The target is PyrI, the regulatory subunit of bacterial aspartate carbamoyltransferase: MINVSKLKKGIIIDHIEAGHGFEIYKELHLNDIDDVVVLLKNIPSKKMKQKDLIKIETDMQIDMTVLGLIDPNVTINFVKNGELCKKISLTLPTVVNGIMTCKNPRCITQYEDVKEIKFYLVNEEKKQYRCEYCDAYTTFIEET

The starting binder is a nanobody: EVQLVESGGGLVQAGGSLRLSCVASGIGANLNNMAWYRQPPGNERDWVATIAFSYIDYADSVKGRFTVSRDNAKNTLYLQMNSLEPEDTATYYCWDFQRDIWGQGTLVTVSS

Predicted starting complex, target first:
Amino acid sequence: MINVSKLKKGIIIDHIEAGHGFEIYKELHLNDIDDVVVLLKNIPSKKMKQKDLIKIETDMQIDMTVLGLIDPNVTINFVKNGELCKKISLTLPTVVNGIMTCKNPRCITQYEDVKEIKFYLVNEEKKQYRCEYCDAYTTFIEET
Amino acid sequence: EVQLVESGGGLVQAGGSLRLSCVASGIGANLNNMAWYRQPPGNERDWVATIAFSYIDYADSVKGRFTVSRDNAKNTLYLQMNSLEPEDTATYYCWDFQRDIWGQGTLVTVSS
């Protein structure tokens, strides 16, 4: 059994579907921070049989937008003074502001300096969003 | 250290609108991970809306009527409430959920 030090302060991203932890690590840009980060892959889970888990020892606030888009079933645990103080579960966000771009080549956002674009959820199963400017549909995670 | 103060509550007729404010102050204050909750008289606190960086979500009961937003230059979180119903009567709280800090609340009363 691998033993990892107890987190004194920071964030634990739990119940990550096994195999998805590295994608979350990349999308949260955890390689760019100086704090201690631990990624555990394929550990035992009562809820899921196996899971991934990320521990982040930081005082910084982490942008959790991408977590709701990548894996809306994860649990976010906040730790202070070595104690778990709060748990939250994410759901698929109803509105996303600022991290998605419109893919419609005729959208006004292709031709004007629009700083933030709101996208509204229109289909939960497909994770499909609608651009506020042209109503074109897009998803955050593309299939090739 | 960080303090949250809600304001903008009051008495409003059904169908009316009201905008609540939550001002964050103190060393390290920011609005990166915020939520609105409400507590109807005699009931538990119910989730209303979350705004966390680019993540925005609403409870089903308020979708299309309520809009959460923030102005980081003023360290102020807003809840725009439109088409108010008597069932929206509650004390409204803002919450910094990463720091686990609550405001003191502002009362909203919607009369028929």
């Amino acid at each position: 059994m691998i033993n990892v030090s107890k987190l004194k302060k920071g964030i634990i991203i739990d119940h990550i579907e096994a195999g998805h932890g590295f994608e979350i690590y990349k999308e949260l840009h955890l390689n760019d921070i100086d704090d201690v980060v631990v990624l555990l892959k394929n550990i035992p889970s009562k809820k899921m049989k196996q899971k991934d888990l990320i521990k982040i020892e930081t005082d910084m606030q982490i942008d959790m937008t991408v977590l709701g888009l990548i894996d809306p079933n994860v649990t976010i645990n906040f730790v202070k003074n070595g104690e778990l103080c709060k748990k939250i579960s994410l759901t698929l966000p109803t509105v996303v502001n600022g991290i998605m771009t419109c893919k419609n080549p005729r959208c006004i956002t292709q031709y004007e300096d629009v700083k933030e674009i709101k996208f509204y959820l229109v289909n939960e199963e497909k994770k499909q969003y609608r651009c506020e400017y042209c109503d074109a549909y897009t998803t955050f995670i593309e299939e090739t | 250290e960080v303090q949250l103060v809600e304001s903008g509550g009051g008495l409003v007729q059904a169908g009316g609108s009201l905008r609540l404010s939550c001002v964050a102050s103190g060393i390290g204050a920011n609005l990166n991970n915020m939520a609105w909750y409400r507590q109807p008289p005699g009931n538990e606190r119910d989730w209303v809306a979350t705004i966390a960086f680019s993540y925005i979500d609403y409870a089903d009961s308020v979708k299309g009527r309520f809009t959460v937003s923030r102005d980081n230059a003023k360290n102020t979180l807003y809840l725009q409430m439109n088409s108010l119903e008597p069932e929206d009567t509650a004390t409204y709280y803002c919450w910094d959920f990463q720091r686990d800090i609550w405001g003191q609340g502002t009362l909203v009363t919607v009369s028929s």

The site on the target takes in a loop from D59 to V66, a short helix around G68, strands carrying I76, F78, K80, C85, K86 and I88, and the loop that follows through L90 and P93. Residues are numbered sequentially along each chain, not by an antibody scheme. All structures and binding outcomes here are computed, not measured. Each mutant is made from the current lead, the best design so far, and compared with it.

## A52K

The binder's A52, in CDR2, hydrogen-bonds through its backbone to the target's T65. Is predicted binding enhanced by A52K?

No, it is diminished, and the mutant cannot be placed reliably on the target. The nearby target residues M64, I76, I88 and L90 are hydrophobic, so a lysine probably finds nothing to offset its charge.

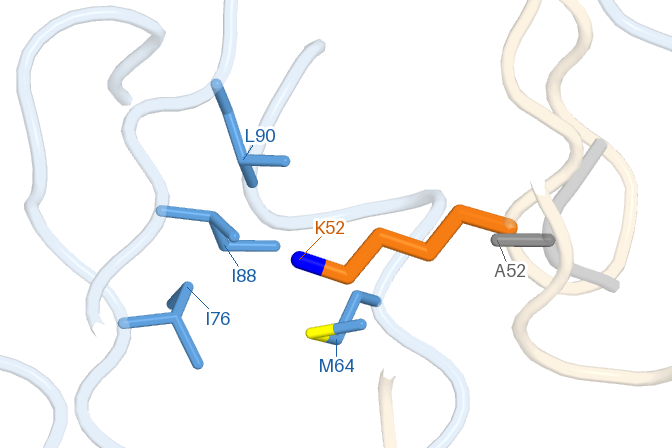
A52K laid onto the earlier pose near M64, I76, I88 and L90, with the old side chain gray, the new one orange and target residues blue. Throughout, dashed lines are the polar contacts of just the one model drawn; the text goes by what most predictions agree on, which may be fewer bonds.

## Y55S

Y55, also in CDR2, lies against the target's T65, L90 and P93 and hydrogen-bonds to T65 and T91. Does the Y55S mutant outperform the current lead?

No, it is predicted to underperform, and its pose is uncertain. Serine keeps a hydroxyl but likely falls short of the surface that the ring covers.

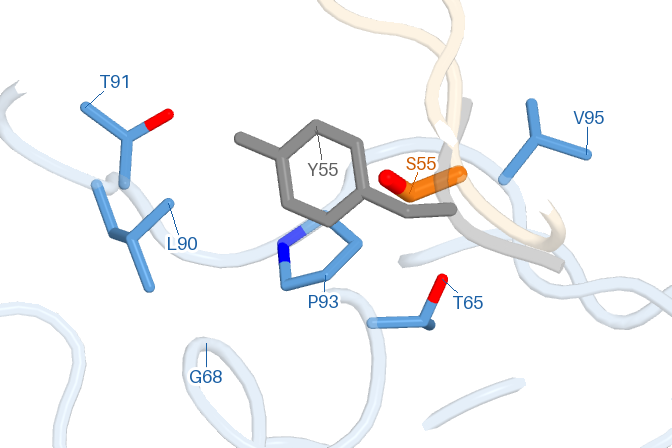
Y55S with target residues T65, G68, L90, T91, P93 and V95.

## D57N

D57 in CDR2 hydrogen-bonds to the target's T91 and T94. Would the D57N mutant be preferred for engaging the target?

Yes, it is predicted to bind far better and becomes the current lead. N57 keeps those bonds and adds one to the backbone of the target's L92. An amide can donate hydrogen bonds as well as accept them, and that, or the removal of a negative charge, may suit this loop.

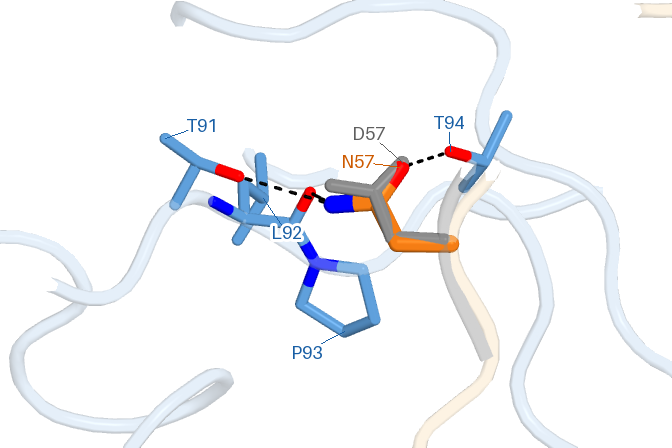
D57N with target residues T91, L92, P93 and T94.

## F53H

The binder's F53, in CDR2, rests on the target's Q61, I62 and D63. Does F53H leave binding intact?

No, it severely impairs predicted binding, and no dependable pose emerges. Histidine is aromatic but smaller and more polar, which suggests that this stretch of loop needs a broad nonpolar face against it.

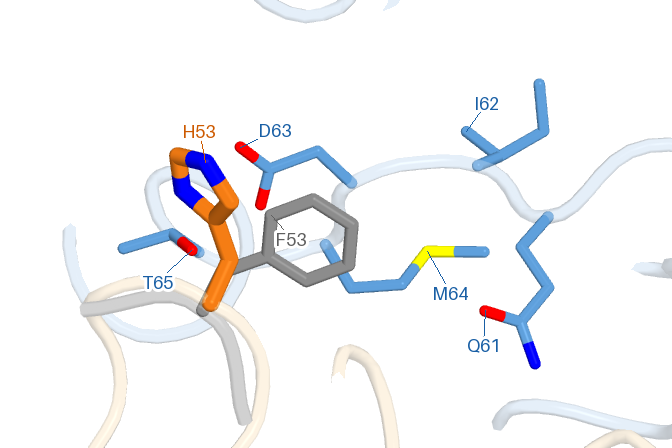
F53H with the target loop from Q61 to T65.

## A52F

In the current lead, A52 touches the target's M64. Is it true that the A52F mutant and the lead bind about equally?

No, the mutant is predicted to bind better, and it takes over as lead. F52 reaches the target's M64, T65, I76, F78 and I88. The ring appears to fill a hydrophobic hollow that alanine leaves open and charged lysine does not suit. Elsewhere, the binder's T50 gains contact with the target's K86, and the binder's S54 now bonds to T65 through its side chain instead of its backbone.

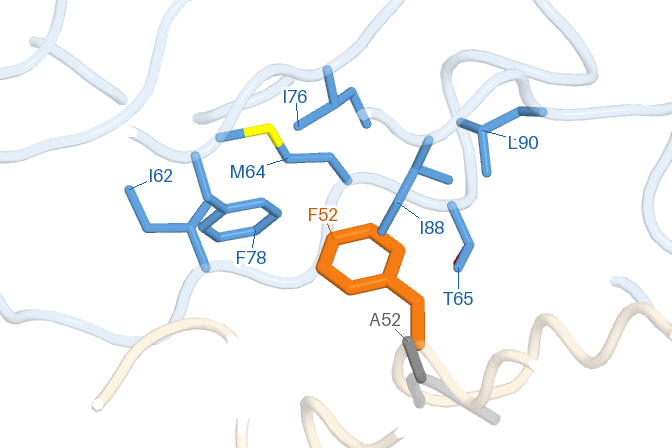
A52F, with the old binder laid onto the new pose, among target residues M64, T65, I76, F78 and I88.

## F53E

F53 still lies along the target's Q61, I62 and D63. What does F53E do to the binder's affinity?

It lowers predicted affinity sharply, leaving no trustworthy model of the complex. Losing the nonpolar ring is the likely cause, and a negative charge near the target's D63 could add to the cost.

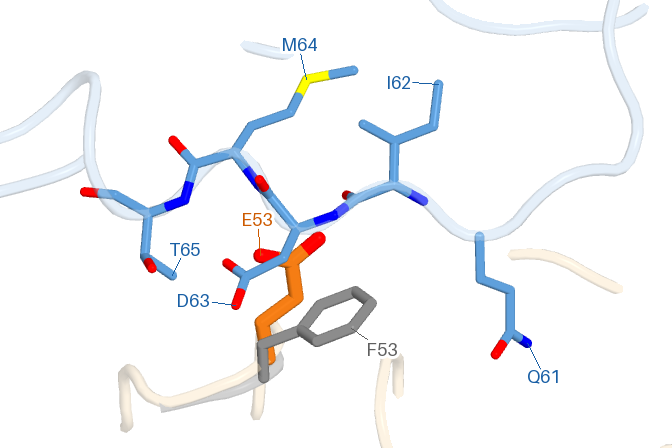
F53E laid onto the earlier pose beside the target loop from Q61 to T65.

## W95M

W95, at the base of CDR3, leans on the target's C85 and K86. Is binding enhanced by W95M?

No, it is essentially unaltered in the prediction, and the lead stays. M95 only grazes C85, and the binder loses hydrogen bonds from S54 to the target's T65 and from R99 to its K80. The tryptophan's contacts seem to contribute little.

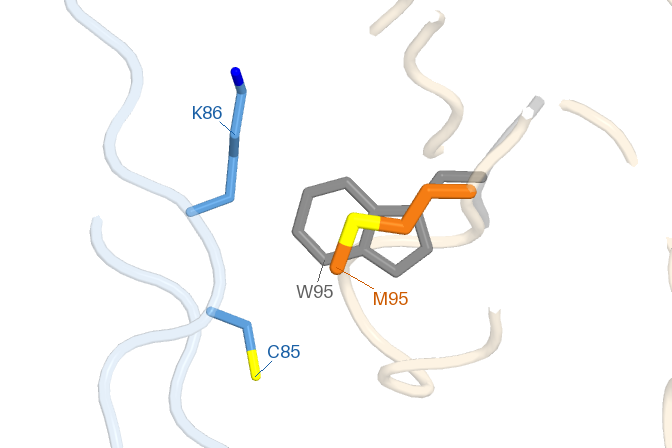
W95M with target residues C85 and K86.

## F97L

F97 in CDR3 sits against the target's F78, K86 and I88. Does the F97L mutant outperform the current lead?

No, it underperforms by a wide computed margin. L97 holds on to K86 and I88 but loses F78. The binder's F52 picks up the target's L90, while T50 lets go of K86 and S54 loses its bond to T65. Hydrophobic character alone is apparently insufficient, and the ring's reach to F78 may be what matters.

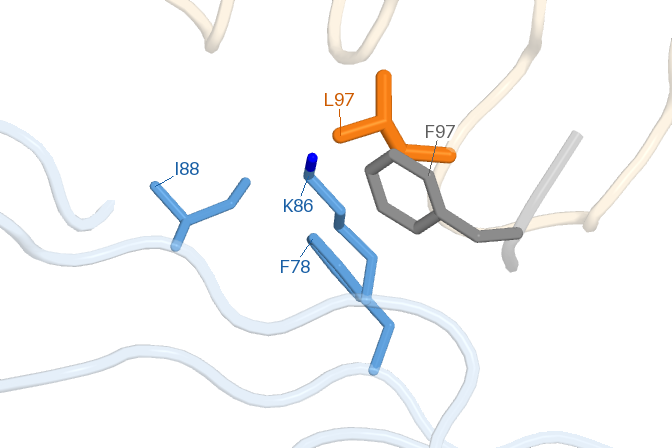
F97L with target residues F78, K86 and I88.

## N33G

N33 in CDR1 only brushes the target's Q61 and F78. Would the N33G mutant be preferred over the current lead?

No, the lead is predicted to bind far better. G33 makes no lasting contact, the binder's F52 loses the target's T65, and Y55 shifts from I88 and S89 toward T65 and G68. The faint contacts of N33 do not explain so large a drop. Glycine may loosen CDR1 or remove support for the neighboring loops.

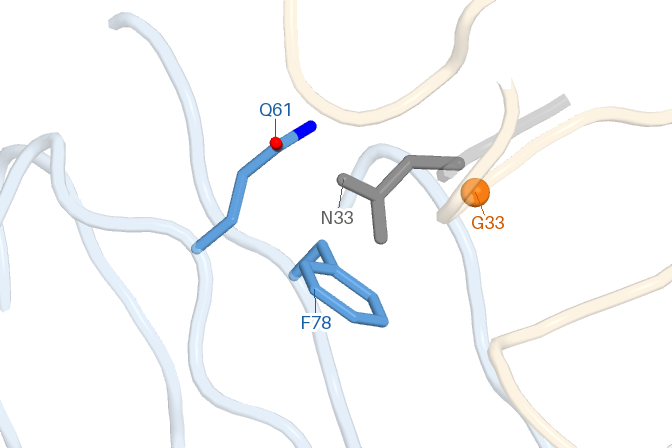
N33G with target residues Q61 and F78.

## W95I

The lead still has W95 against the target's C85 and K86. Does W95I leave binding intact?

Yes, predicted binding is essentially untouched, and the lead is kept. I95 has no consistent contact with the target. The binder's N33 settles onto Q61, while S54 and Q98 lose hydrogen bonds to the target's T65 and D59. As with methionine, the interface seems to manage without the large ring.

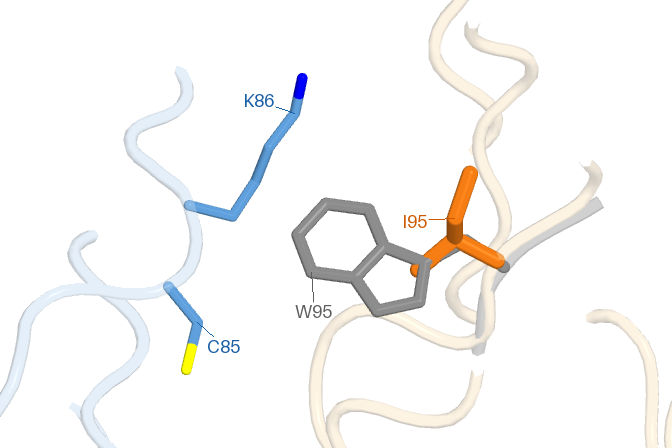
W95I with target residues C85 and K86.

## N32H

N32 in CDR1 hydrogen-bonds to the target's Q61. Is it true that the N32H mutant and the current lead bind about equally?

Yes, about equally in the model, so N32 stays. H32 rests against Q61 without the hydrogen bond. Either the new contact makes up for the bond, or the bond is worth little.

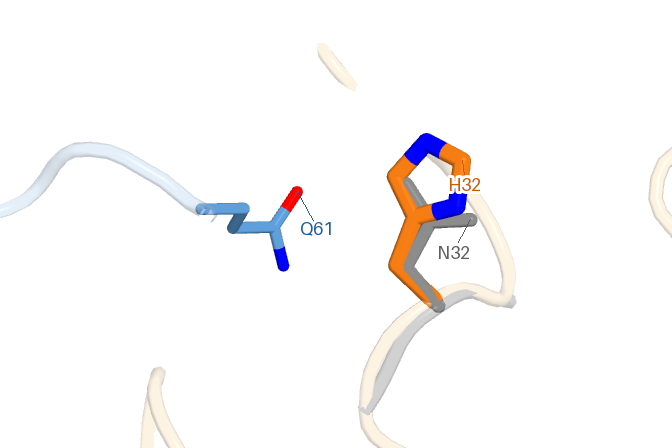
N32H with the target's Q61.

## N30S

N30, also in CDR1, hydrogen-bonds to the same Q61. What does N30S do to affinity?

Nothing meaningful: predicted affinity holds steady, and the edit is not carried forward. S30 also bonds to Q61, so a small hydroxyl seems able to do the amide's job.

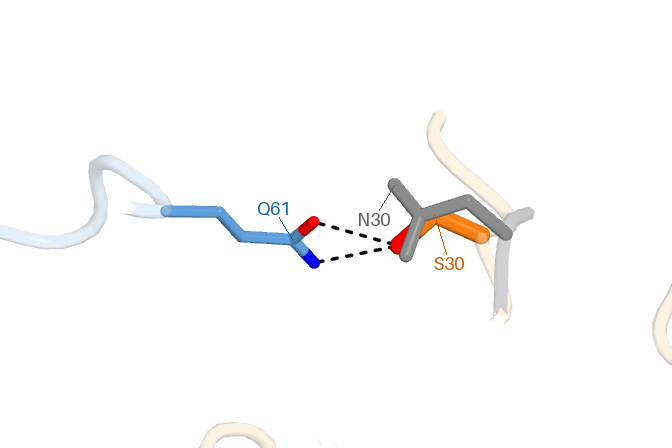
N30S with the target's Q61.

## Y55F

In the current lead, Y55 contacts the target's I88 and L90 and hydrogen-bonds to the backbone of S89. Is binding enhanced by Y55F?

No, it is predicted to be essentially unaltered, and tyrosine remains. F55 gives up the hydrogen bond and lies against the target's M64, T65, G68 and L90, with small adjustments at the binder's F52 and S54. Taken with the serine mutant, this suggests that the ring matters and the hydroxyl is dispensable.

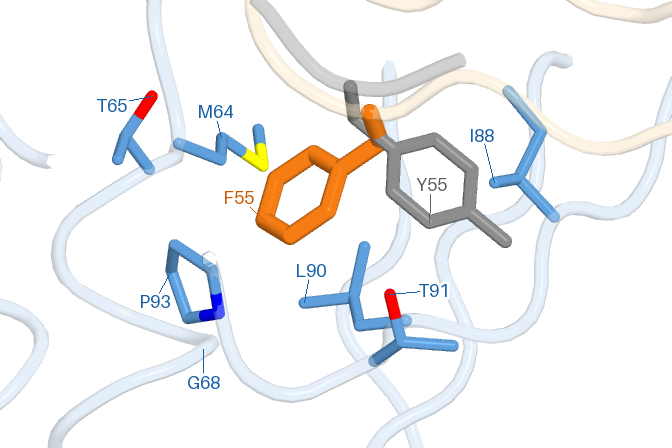
Y55F among target residues M64, T65, G68, I88, L90 and P93.

## Y55R

Y55 again starts from its contacts with the target's I88, S89 and L90. Does the Y55R mutant outperform the current lead?

No, it is predicted to underperform badly, and how it would sit on the target is unclear. Arginine is large but flexible and charged, probably a poor match for this mostly nonpolar patch. Of the side chains tried here, only the aromatic ones hold up.

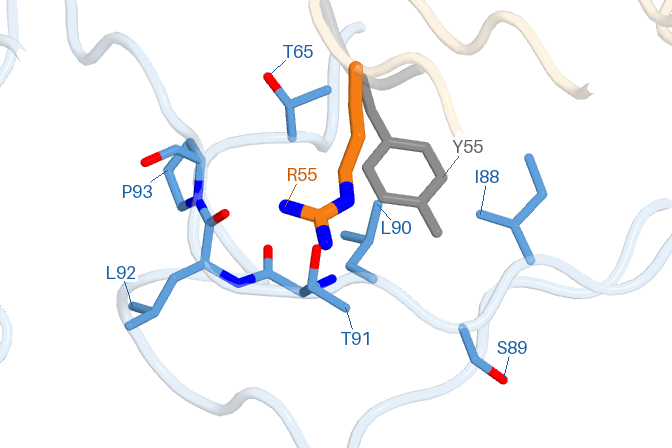
Y55R laid onto the earlier pose near target residues T65 and I88 to P93.

## F53K

The ring of F53 covers the target's Q61, I62 and D63. Would the F53K mutant be preferred for engaging the target?

No, the current lead is expected to bind much better, and the mutant has no convincing pose. Lysine might in principle pair with D63, yet it fares as poorly as glutamate and histidine. The common thread appears to be loss of the phenyl ring, whatever the charge of its replacement.

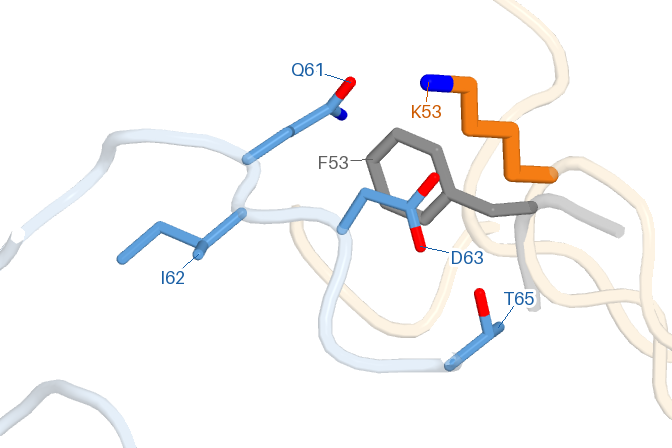
F53K laid onto the earlier pose near target residues Q61, I62, D63 and T65.

## W95L

W95 continues to touch the target's C85 and K86. Does W95L leave binding intact?

Yes, computed binding is about the same, and the lead is unchanged. L95 makes no stable contact, the binder's N33 moves against the target's Q61, and S54 loses its bond to T65. Methionine, isoleucine and leucine all point to a tolerant position, at least for hydrophobic side chains.

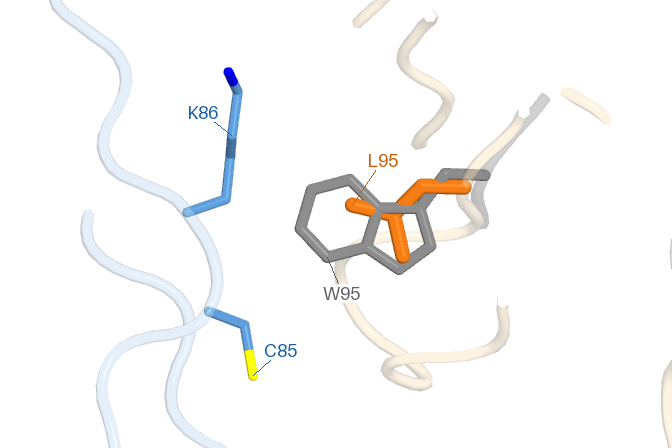
W95L with target residues C85 and K86.

## S54I

S54 in CDR2 hydrogen-bonds to the target's T65. Is it true that the S54I mutant and the current lead bind about equally?

No, the mutant is predicted to bind better and becomes the lead. I54 replaces the bond with nonpolar contact on T65, whose methyl group plausibly suits a branched hydrophobic neighbor. The surroundings also adjust: the binder's F52 trades T65 for L90, F53 trades I62 for M64, N32 closes in on Q61, and Y55 leaves I88. The gain may come partly from this resettling.

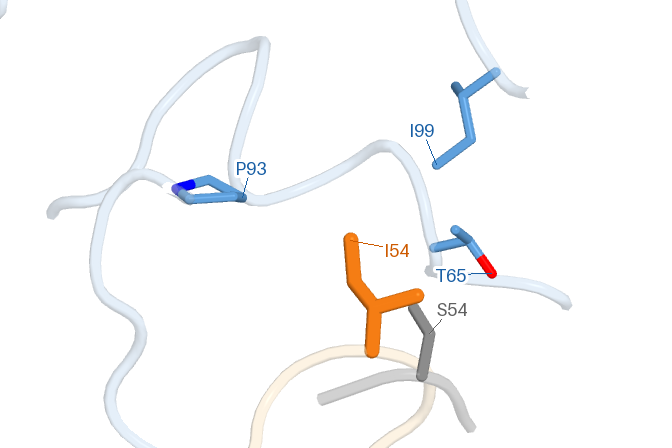
S54I with target residues T65, P93 and I99.

## What does this target want from a binder?

The best design overall is A52F/S54I/D57N, which has a confidently modelled interface and is predicted to bind far better than the start: EVQLVESGGGLVQAGGSLRLSCVASGIGANLNNMAWYRQPPGNERDWVATIFFIYINYADSVKGRFTVSRDNAKNTLYLQMNSLEPEDTATYYCWDFQRDIWGQGTLVTVSS

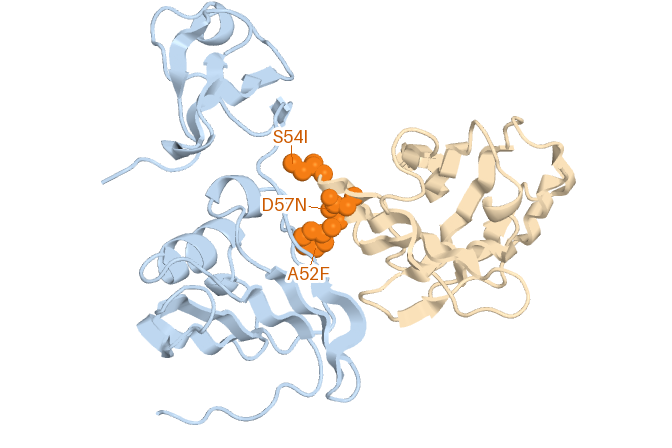
The whole final complex, with the target pale blue, the binder pale orange and the side chains that differ from the start as orange spheres.

The predictions favor an aromatic and hydrophobic core built mainly from CDR2. The binder's F52 fills the space among the target's M64, I76, F78, I88 and L90, and F53 covers the loop around Q61 and D63. I54 rests on T65. Position 55 needs a ring, tyrosine or phenylalanine, near L90, and from CDR3, F97 spans the target's F78, K86 and I88.

Two asparagines are also favored. N57 does much better than aspartate, although it has no direct contact in the final model, so its benefit may not rest on the added hydrogen bond. N33 does much better than glycine, perhaps by supporting the binder's own shape.

Around this core, the binder's N30, N32 and Q98 meet the target's Q61, Y37 and T50 bond to K86, and R99 and D100 engage K80. Of these, only positions 30 and 32 are tested, and they accept serine and histidine respectively without predicted gain. Position 95 is similarly indifferent among the hydrophobic side chains tried.

The predictions argue against charged side chains at 52, 53 and 55, against histidine at 53, serine at 55 or leucine at 97 in place of the existing rings, and against glycine at 33.